The target is a Bro-N domain-containing protein from Enterobacterales, and the sequence used here may be only one domain of it.

Target sequence: MAALSIQPISFSFRETHDIRIHLINAEPWFCLKDVCEVLTVDRTSRLLRELDRKGWANCHTSTEGGEQQLVYVNEPNLYRIIFRSNKPEAKQFQNWVFDDVLPTIK

The site is mostly helical. Target residues Glu75, Pro76, Tyr79, Arg80, Ile82, Phe83 and Arg84 form one stretch, and Ala90, Lys91, Gln94, Asn95, Phe98, Asp99, Leu102 and Pro103 another. Glu27 and Pro28 come from strands, while the segment from Arg49 to Asp52, along with Ser85, Asn86 and Lys106, completes the surface. It offers greasy patches around Phe83 and Phe98, with charged residues of both signs about them.

The binder is an 83-residue minibinder that meets this site mainly with helices 1 and 3, helped by helix 4 and the loop before it.

Starting design: SEEREVADILYAALLAAREENEEEARNMLKEAFDKYPDNPLLRRFARVLYAIYKSAKSREDPEEYKIFRAFSTDILERFLEQQ

Folding the sequences together gives this model.
Amino acid sequence: MAALSIQPISFSFRETHDIRIHLINAEPWFCLKDVCEVLTVDRTSRLLRELDRKGWANCHTSTEGGEQQLVYVNEPNLYRIIFRSNKPEAKQFQNWVFDDVLPTIK
Amino acid sequence: SEEREVADILYAALLAAREENEEEARNMLKEAFDKYPDNPLLRRFARVLYAIYKSAKSREDPEEYKIFRAFSTDILERFLEQQ
Repeated sequence: MAALSIQPISFSFRETHDIRIHLINAEPWFCLKDVCEVLTVDRTSRLLRELDRKGWANCHTSTEGGEQQLVYVNEPNLYRIIFRSNKPEAKQFQNWVFDDVLPTIK
Repeated sequence: SEEREVADILYAALLAAREENEEEARNMLKEAFDKYPDNPLLRRFARVLYAIYKSAKSREDPEEYKIFRAFSTDILERFLEQQ
């Protein structure tokens, strides 16, 4: 099925953050803004230059302010963000992906 | 659980690789594959690590390459192709 027909799913990380996820060909793509809020990353455009361009894309997202184009990152780019972080939340986030996200979408 | 143990081992391997302890990182990954050779999440993660390594190499990102070279072709070929 075409990935464009799939709406984002919101998963709760530690009851403190909601992470929006698009499924594209059964692969998870994570809302970058939501990931950056967990890991306290302020400079998203600088971060994007350090990621693989093939691993991020804009997707339509319904928000309280209406439809917006938000950036989503695939699993390789998500791990790039996690592995460069010195925050303790990075390990917890990776564990959450393994424990909660991947089993749900498999 | 097996998934929790796999996640913990993989995170420890990444920390070792980030500290430039390539041999330690490689050994940790090898031990995970030896212990859980049929674990599909471990295999998924290994494919992702290989993709990151190949991207870092082609993009000439020396910092990322240093971290992810521990998870290069030798480890992944042995566990993904010799099933």

Everything below is computed, not measured: the structures are modelled, and the rankings reflect how favorably a model judges each interface. Each candidate is compared with the reference, meaning the best design so far, which at first is the starting design.

## Candidate 1: A7S

The first candidate carries one mutation, A7S, in helix 1 of the binder. It ranks better than the reference. Ala7 touches only the target's Phe98. Ser7 keeps that contact and adds Asn95, through both packing and a side-chain hydrogen bond, while its backbone hydrogen-bonds to Gln94. Nearby, binder Arg4 and Val6 also gain contacts, with Asn95 and Asp99 and with Phe98 respectively. A likely reason is that a small polar side chain suits a spot where a greasy ring borders polar residues. A7S is carried forward.

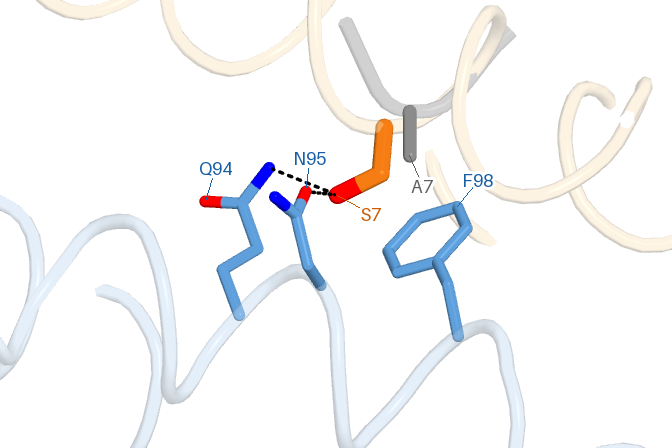
Close-up of A7S with target residues Gln94, Asn95 and Phe98; the old side chain is gray, the new one orange and the target's residues blue. Only one of the repeated predictions is pictured each time, with dashes for its possible hydrogen bonds; the discussion ignores those that don't recur across predictions.

## Candidate 2: A12D and R44H

Two mutations come together here, A12D in helix 1 and R44H in helix 3. The pair ranks better than the reference. Ala12 has no steady partner on the target, whereas Asp12 forms a salt bridge with Lys91. Arg44 bridges to Glu27 and Glu75 and rests against Leu102; His44 keeps only Glu75, by a hydrogen bond and packing. The new charge pair at position 12 may well outweigh what position 44 gives up, but the two are not tested apart. Both mutations enter the reference.

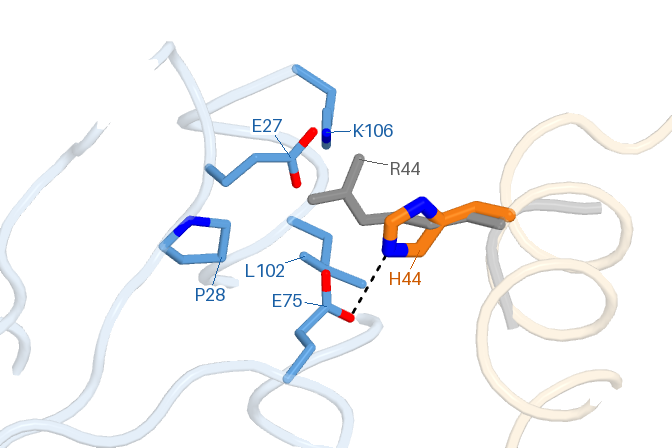
Close-up of R44H with target residues Glu27, Pro28, Glu75, Leu102 and Lys106.

## Candidate 3: R4N and H44Y

This candidate combines R4N, near the start of helix 1, with H44Y in helix 3. It ranks much worse than the reference. Arg4 lies against the target's Asn95 and forms a salt bridge with Asp99; Asn4 retains only a faint contact with Asn95. Tyr44, by contrast, keeps the hydrogen bond to Glu75 and reaches Tyr79, Phe98 and Leu102 as well. Ser7 loses its contacts with Gln94, Asn95 and Phe98. The damage probably involves the lost positive charge opposite Asp99, since the contacts at position 44 grow, though the pairing leaves this open. The reference keeps Arg4 and His44.

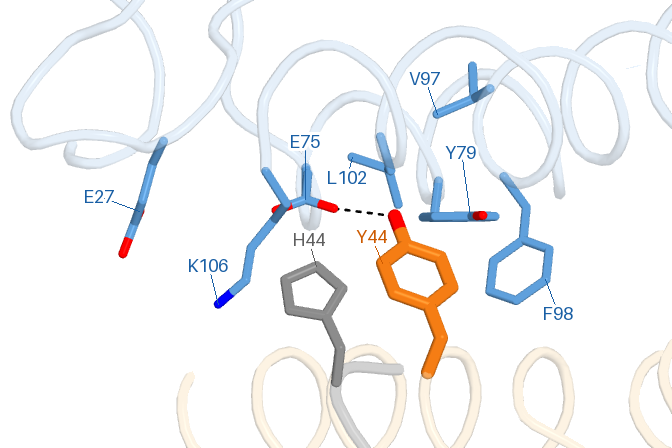
Close-up of H44Y with target residues Glu27, Glu75, Tyr79, Val97, Phe98, Leu102 and Lys106.

## Candidate 4: R18M and D61K

The mutations are R18M, in helix 1, and D61K, in the loop before helix 4. Together they rank much worse than the reference. The side chain of Arg18 hydrogen-bonds to the backbone of the target's Phe83 and Ser85, and also to Asn86. Met18 only packs against Phe83. Asp61 pairs with Arg84 despite having Glu50 nearby, while Lys61 makes just weak contacts with Arg49 and Glu50. A plausible reason is that methionine cannot replace arginine's hydrogen bonds, but the change at position 61 may contribute. Neither mutation is kept.

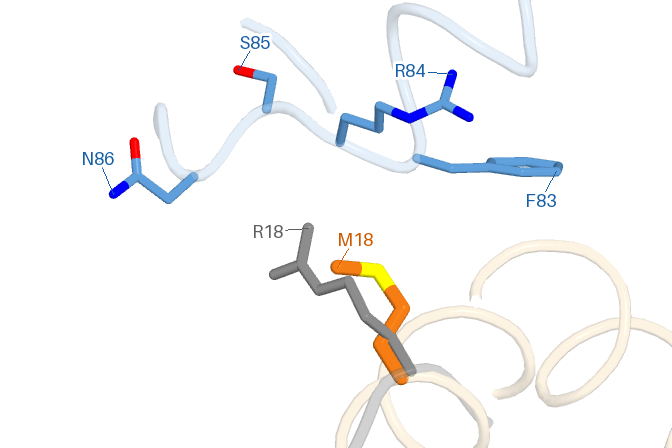
Close-up of R18M with target residues Phe83, Arg84, Ser85 and Asn86.

## Candidate 5: F45M and D61L

Here F45M, in helix 3, is paired with D61L, in the loop before helix 4. The candidate ranks much worse than the reference. Phe45 sits among the target's Tyr79, Phe83 and Phe98, and Asp61 forms its salt bridge with Arg84. With both replaced, the model no longer settles on a trustworthy arrangement, so the new side chains have no contacts that can be read. Losing an aromatic ring from an aromatic cluster is a reasonable suspect, but the contacts cannot separate it from the loss of charge at position 61. The reference is unchanged.

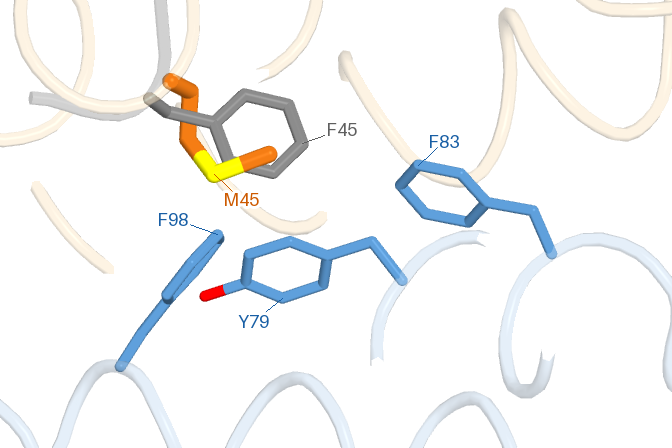
Close-up of F45M with target residues Tyr79, Phe83 and Phe98.

## Candidate 6: Y11E and L14V

Both mutations, Y11E and L14V, fall in helix 1. The candidate ranks much worse than the reference. Tyr11 spreads over the target's Ile82, Phe83, Lys91 and Gln94, while Leu14 rests against Phe83. Again the model gives no arrangement reliable enough to show what Glu11 or Val14 touches. One inference is that a charged glutamate is a poor substitute for a broad aromatic side chain beside Ile82 and Phe83. The result does not show whether Val14 helps or hurts. Tyr11 and Leu14 remain.

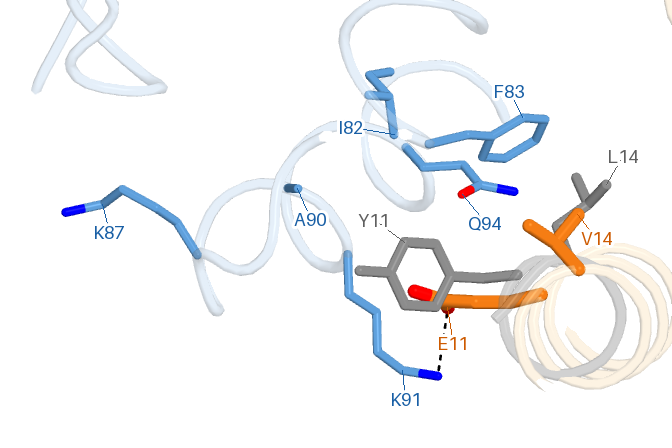
Close-up of Y11E and L14V with target residues Ile82, Phe83, Lys87, Ala90, Lys91 and Gln94.

## Candidate 7: L14F and R18Y

Two more helix 1 mutations are tried, L14F and R18Y. The candidate ranks worse than the reference. Phe14 contacts the target's Phe83, just as Leu14 does. The larger difference is at position 18, where Tyr18 leans on Arg84 and the hydrogen bonds from Arg18 to Phe83, Ser85 and Asn86 disappear. Binder Lys57 and Asp61 also lose contacts with the target. The missing hydrogen bonds are the likeliest cause, although a bulkier residue at position 14 could matter too. The reference keeps Leu14 and Arg18.

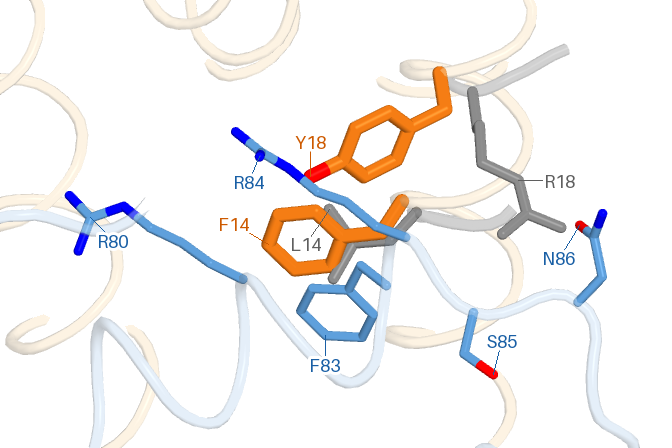
Close-up of R18Y and L14F with target residues Arg80, Phe83, Arg84, Ser85 and Asn86.

## Candidate 8: D8F and L41M

This candidate joins D8F in helix 1 to L41M in helix 3. It ranks worse than the reference. Asp8 lies against the target's Lys91 and hydrogen-bonds to Asn95; Phe8 touches both residues but only by packing. Met41 keeps the same partners as Leu41, Phe98 and Leu102. Tyr11 meanwhile loses Ile82 and Phe83. An acidic group probably suits the neighborhood of Lys91 better than a greasy ring does, though L41M is not cleared by this test. Asp8 and Leu41 stay.

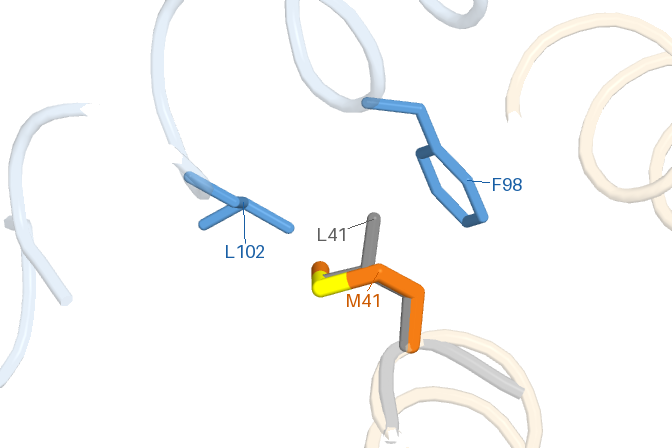
Close-up of L41M with target residues Phe98 and Leu102.

## Candidate 9: D12N and D61Y

The mutations are D12N, in helix 1, and D61Y, in the loop before helix 4. The candidate ranks worse than the reference. Asp12 holds a salt bridge with the target's Lys91, and Asn12 has no steady partner. Tyr61 gives up the salt bridge with Arg84 but packs against Glu50, and its side chain hydrogen-bonds to the backbone of Leu51. Asparagine is close to aspartate in size but uncharged, so the lost charge pair with Lys91 may explain part of the drop. Both aspartates are retained.

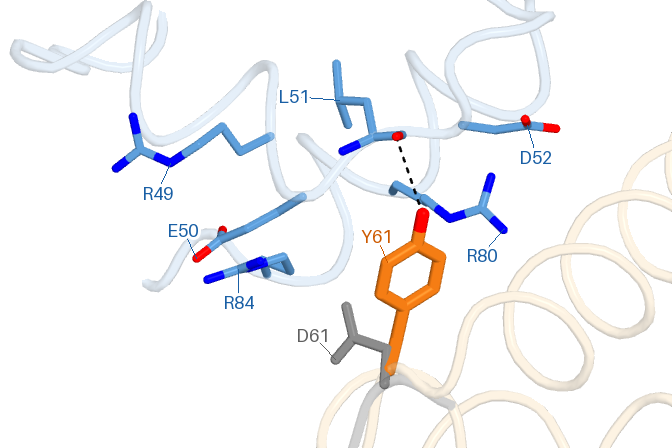
Close-up of D61Y with target residues Arg49, Glu50, Leu51, Asp52, Arg80 and Arg84.

## Candidate 10: K57D and E64L

K57D, in helix 3, is tested with E64L, in helix 4. The candidate ranks much worse than the reference. The side chain of Lys57 hydrogen-bonds to the backbone of the target's Glu50 and rests against Glu50 and Leu51, whereas Asp57 finds no steady contact. Leu64 still packs against Arg80, but the salt bridge formed by Glu64 is gone. Both changes put the wrong electrical character beside charged target residues, which is a probable reason for the fall; their shares cannot be told apart. The reference keeps Lys57 and Glu64.

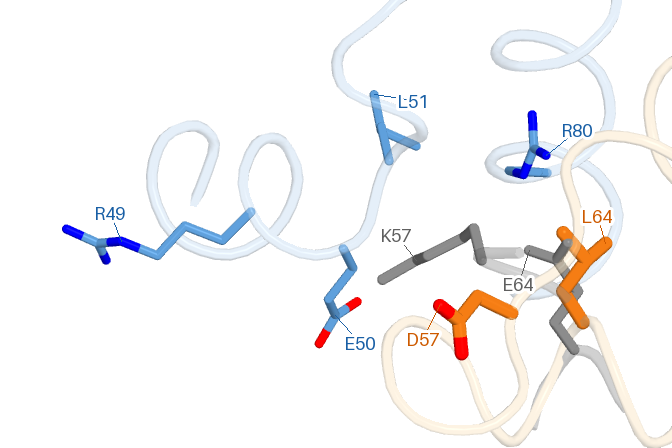
Close-up of K57D and E64L with target residues Arg49, Glu50, Leu51 and Arg80.

## Candidate 11: L14V and H44R

L14V, in helix 1, returns in a new pairing with H44R, in helix 3, which restores the starting residue at position 44. The candidate ranks better than the reference. Val14 still rests against the target's Phe83, as Leu14 does. Arg44 replaces the histidine's hydrogen bond to Glu75 with salt bridges to both Glu27 and Glu75, and regains Leu102. The positive charge between two acidic residues is a likely source of the gain, but Val14 may share in it. Val14 and Arg44 are carried forward.

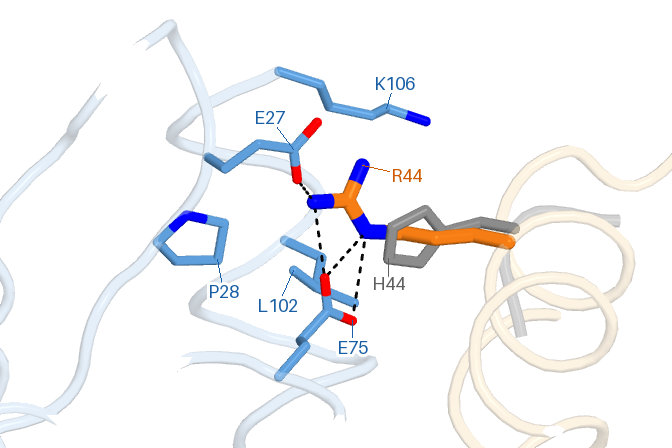
Close-up of H44R with target residues Glu27, Pro28, Glu75, Leu102 and Lys106.

## Candidate 12: Y11F and S58D

Y11F in helix 1 accompanies S58D in helix 3. The candidate ranks about the same as the reference. Phe11 touches the same target residues as Tyr11 does: Ile82, Ala90, Lys91 and Gln94. Neither Ser58 nor Asp58 has a steady contact with the target. The simplest reading is that the aromatic ring, shared by both residues, does most of the work at position 11. With no improvement, the reference stays as it is, with Tyr11 and Ser58.

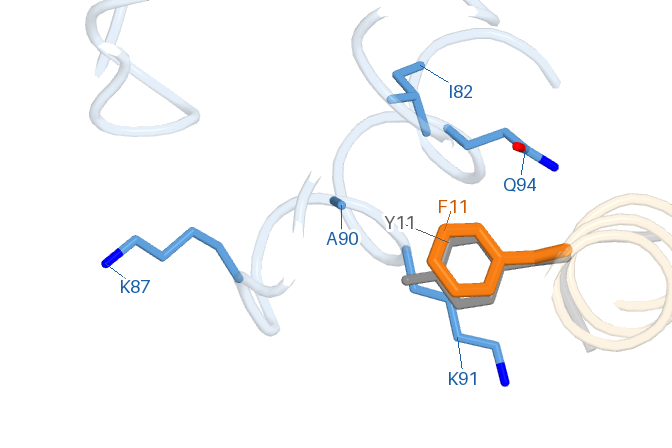
Close-up of Y11F with target residues Ile82, Lys87, Ala90, Lys91 and Gln94.

## Candidate 13: E3L and I67V

The mutations are E3L, at the start of helix 1, and I67V, in helix 4. The candidate ranks worse than the reference. Glu3 sits near the target's Asp99, an unfavorable pairing of negative charges. Leu3 removes that clash and packs against Phe98. Val67 loses the slight contact Ile67 has with Phe83, and Arg44 loses Leu102. These changes are mixed and do not clearly explain the result. Glu3 and Ile67 remain.

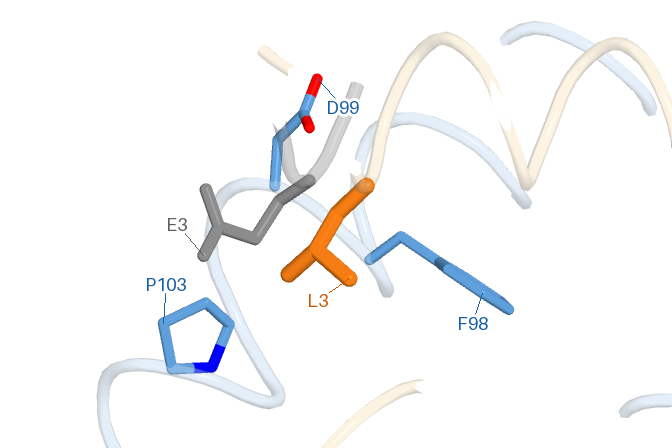
Close-up of E3L with target residues Phe98, Asp99 and Pro103.

## Candidate 14: E3N and S55D

E3N, in helix 1, is combined with S55D, in helix 3. The candidate ranks better than the reference. Asn3 removes the negative charge near the target's Asp99 and makes light contacts with Phe98, Asp99 and Pro103. Ser55 hydrogen-bonds to Arg80; Asp55 forms a salt bridge with it and packs against Arg80 and Asp52, even though Asp52 is also negative. The new charge pair with Arg80 probably helps, but the contribution of Asn3 is not isolated. Both mutations join the reference.

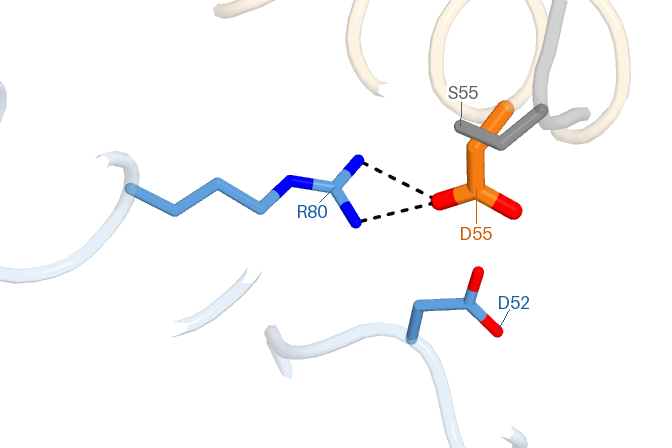
Close-up of S55D with target residues Asp52 and Arg80.

## Candidate 15: L10S and R47I

This candidate carries L10S in helix 1 and R47I in helix 3. It ranks worse than the reference. Leu10 packs against the target's Phe98, while Ser10 has only a marginal contact with Gln94. Position 47 has no steady contact before or after. Several neighbors weaken too: Arg44 loses Leu102, and the side chain of Arg59 loses its hydrogen bond to the backbone of Glu50. Swapping a greasy side chain for a small polar one beside Phe98 is the likelier cause. Leu10 and Arg47 are kept.

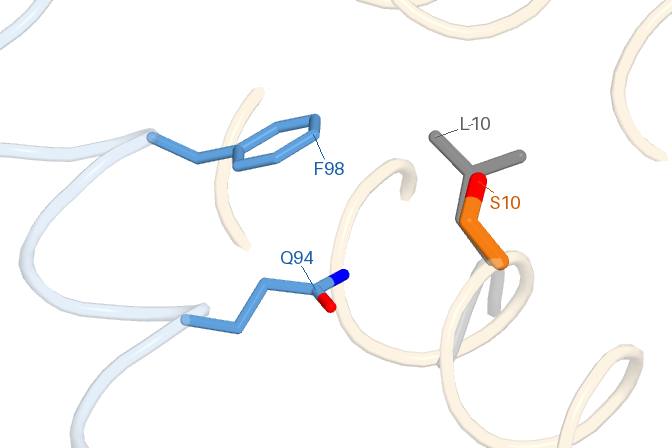
Close-up of L10S with target residues Gln94 and Phe98.

## Candidate 16: I9L and I52R

I9L, in helix 1, is paired with I52R, in helix 3. The candidate ranks much worse than the reference. Neither Ile9 nor Leu9 has a steady contact with the target. Ile52 packs against Pro76 and Arg80; Arg52 loses Pro76 and brings a second positive charge up to Arg80. That repulsion is a probable reason for the drop, although I9L could still act through the binder's own fold. The reference keeps both isoleucines.

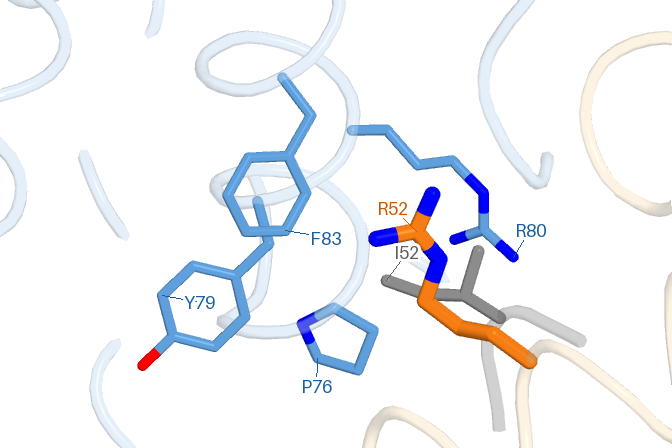
Close-up of I52R with target residues Pro76, Tyr79, Arg80 and Phe83.

## The best design

The overall best is the reference set by E3N and S55D. It differs from the starting design by E3N, A7S, A12D, L14V and S55D, and it ranks much better than that design. Its interface is modelled with confidence, but whether it really binds is unknown.

Final design: SENREVSDILYDAVLAAREENEEEARNMLKEAFDKYPDNPLLRRFARVLYAIYKDAKSREDPEEYKIFRAFSTDILERFLEQQ

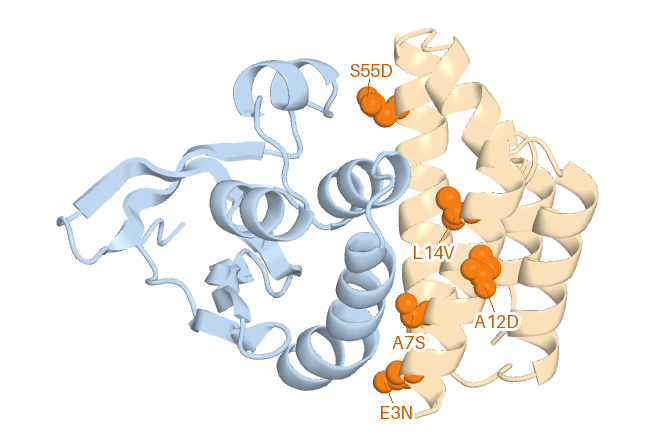
The whole final complex, with the target pale blue, the binder pale orange and the side chains that differ from the start shown as orange spheres.

## What this target wants from a binder

The predictions favor a greasy core framed by matched charges. Around the target's Phe98, Leu10, Leu41 and Phe45 supply the greasy contacts, and Ser7 adds polar ones toward Gln94 and Asn95. Position 11 wants an aromatic ring, with tyrosine and phenylalanine ranking alike. Position 14 accepts valine or leucine against Phe83.

Charge should answer charge. Acidic residues at positions 8 and 12 suit Lys91, and those at 55 and 64 suit Arg80. Arginine at position 44 faces Glu27 and Glu75; histidine also appears in a better-ranking design, so that preference is softer. Arg18 appears valuable for its hydrogen bonds near Phe83, since both replacements rank worse, though each has a partner mutation. Lys57 contributes at Glu50 and Leu51.

What to avoid follows from this: a positive charge at position 52 beside Arg80, a polar residue at position 10, or an acidic one at position 11. Most of these lessons come from paired mutations, so they are guides to test one at a time. A7S alone stands on its own evidence, and even that is a prediction.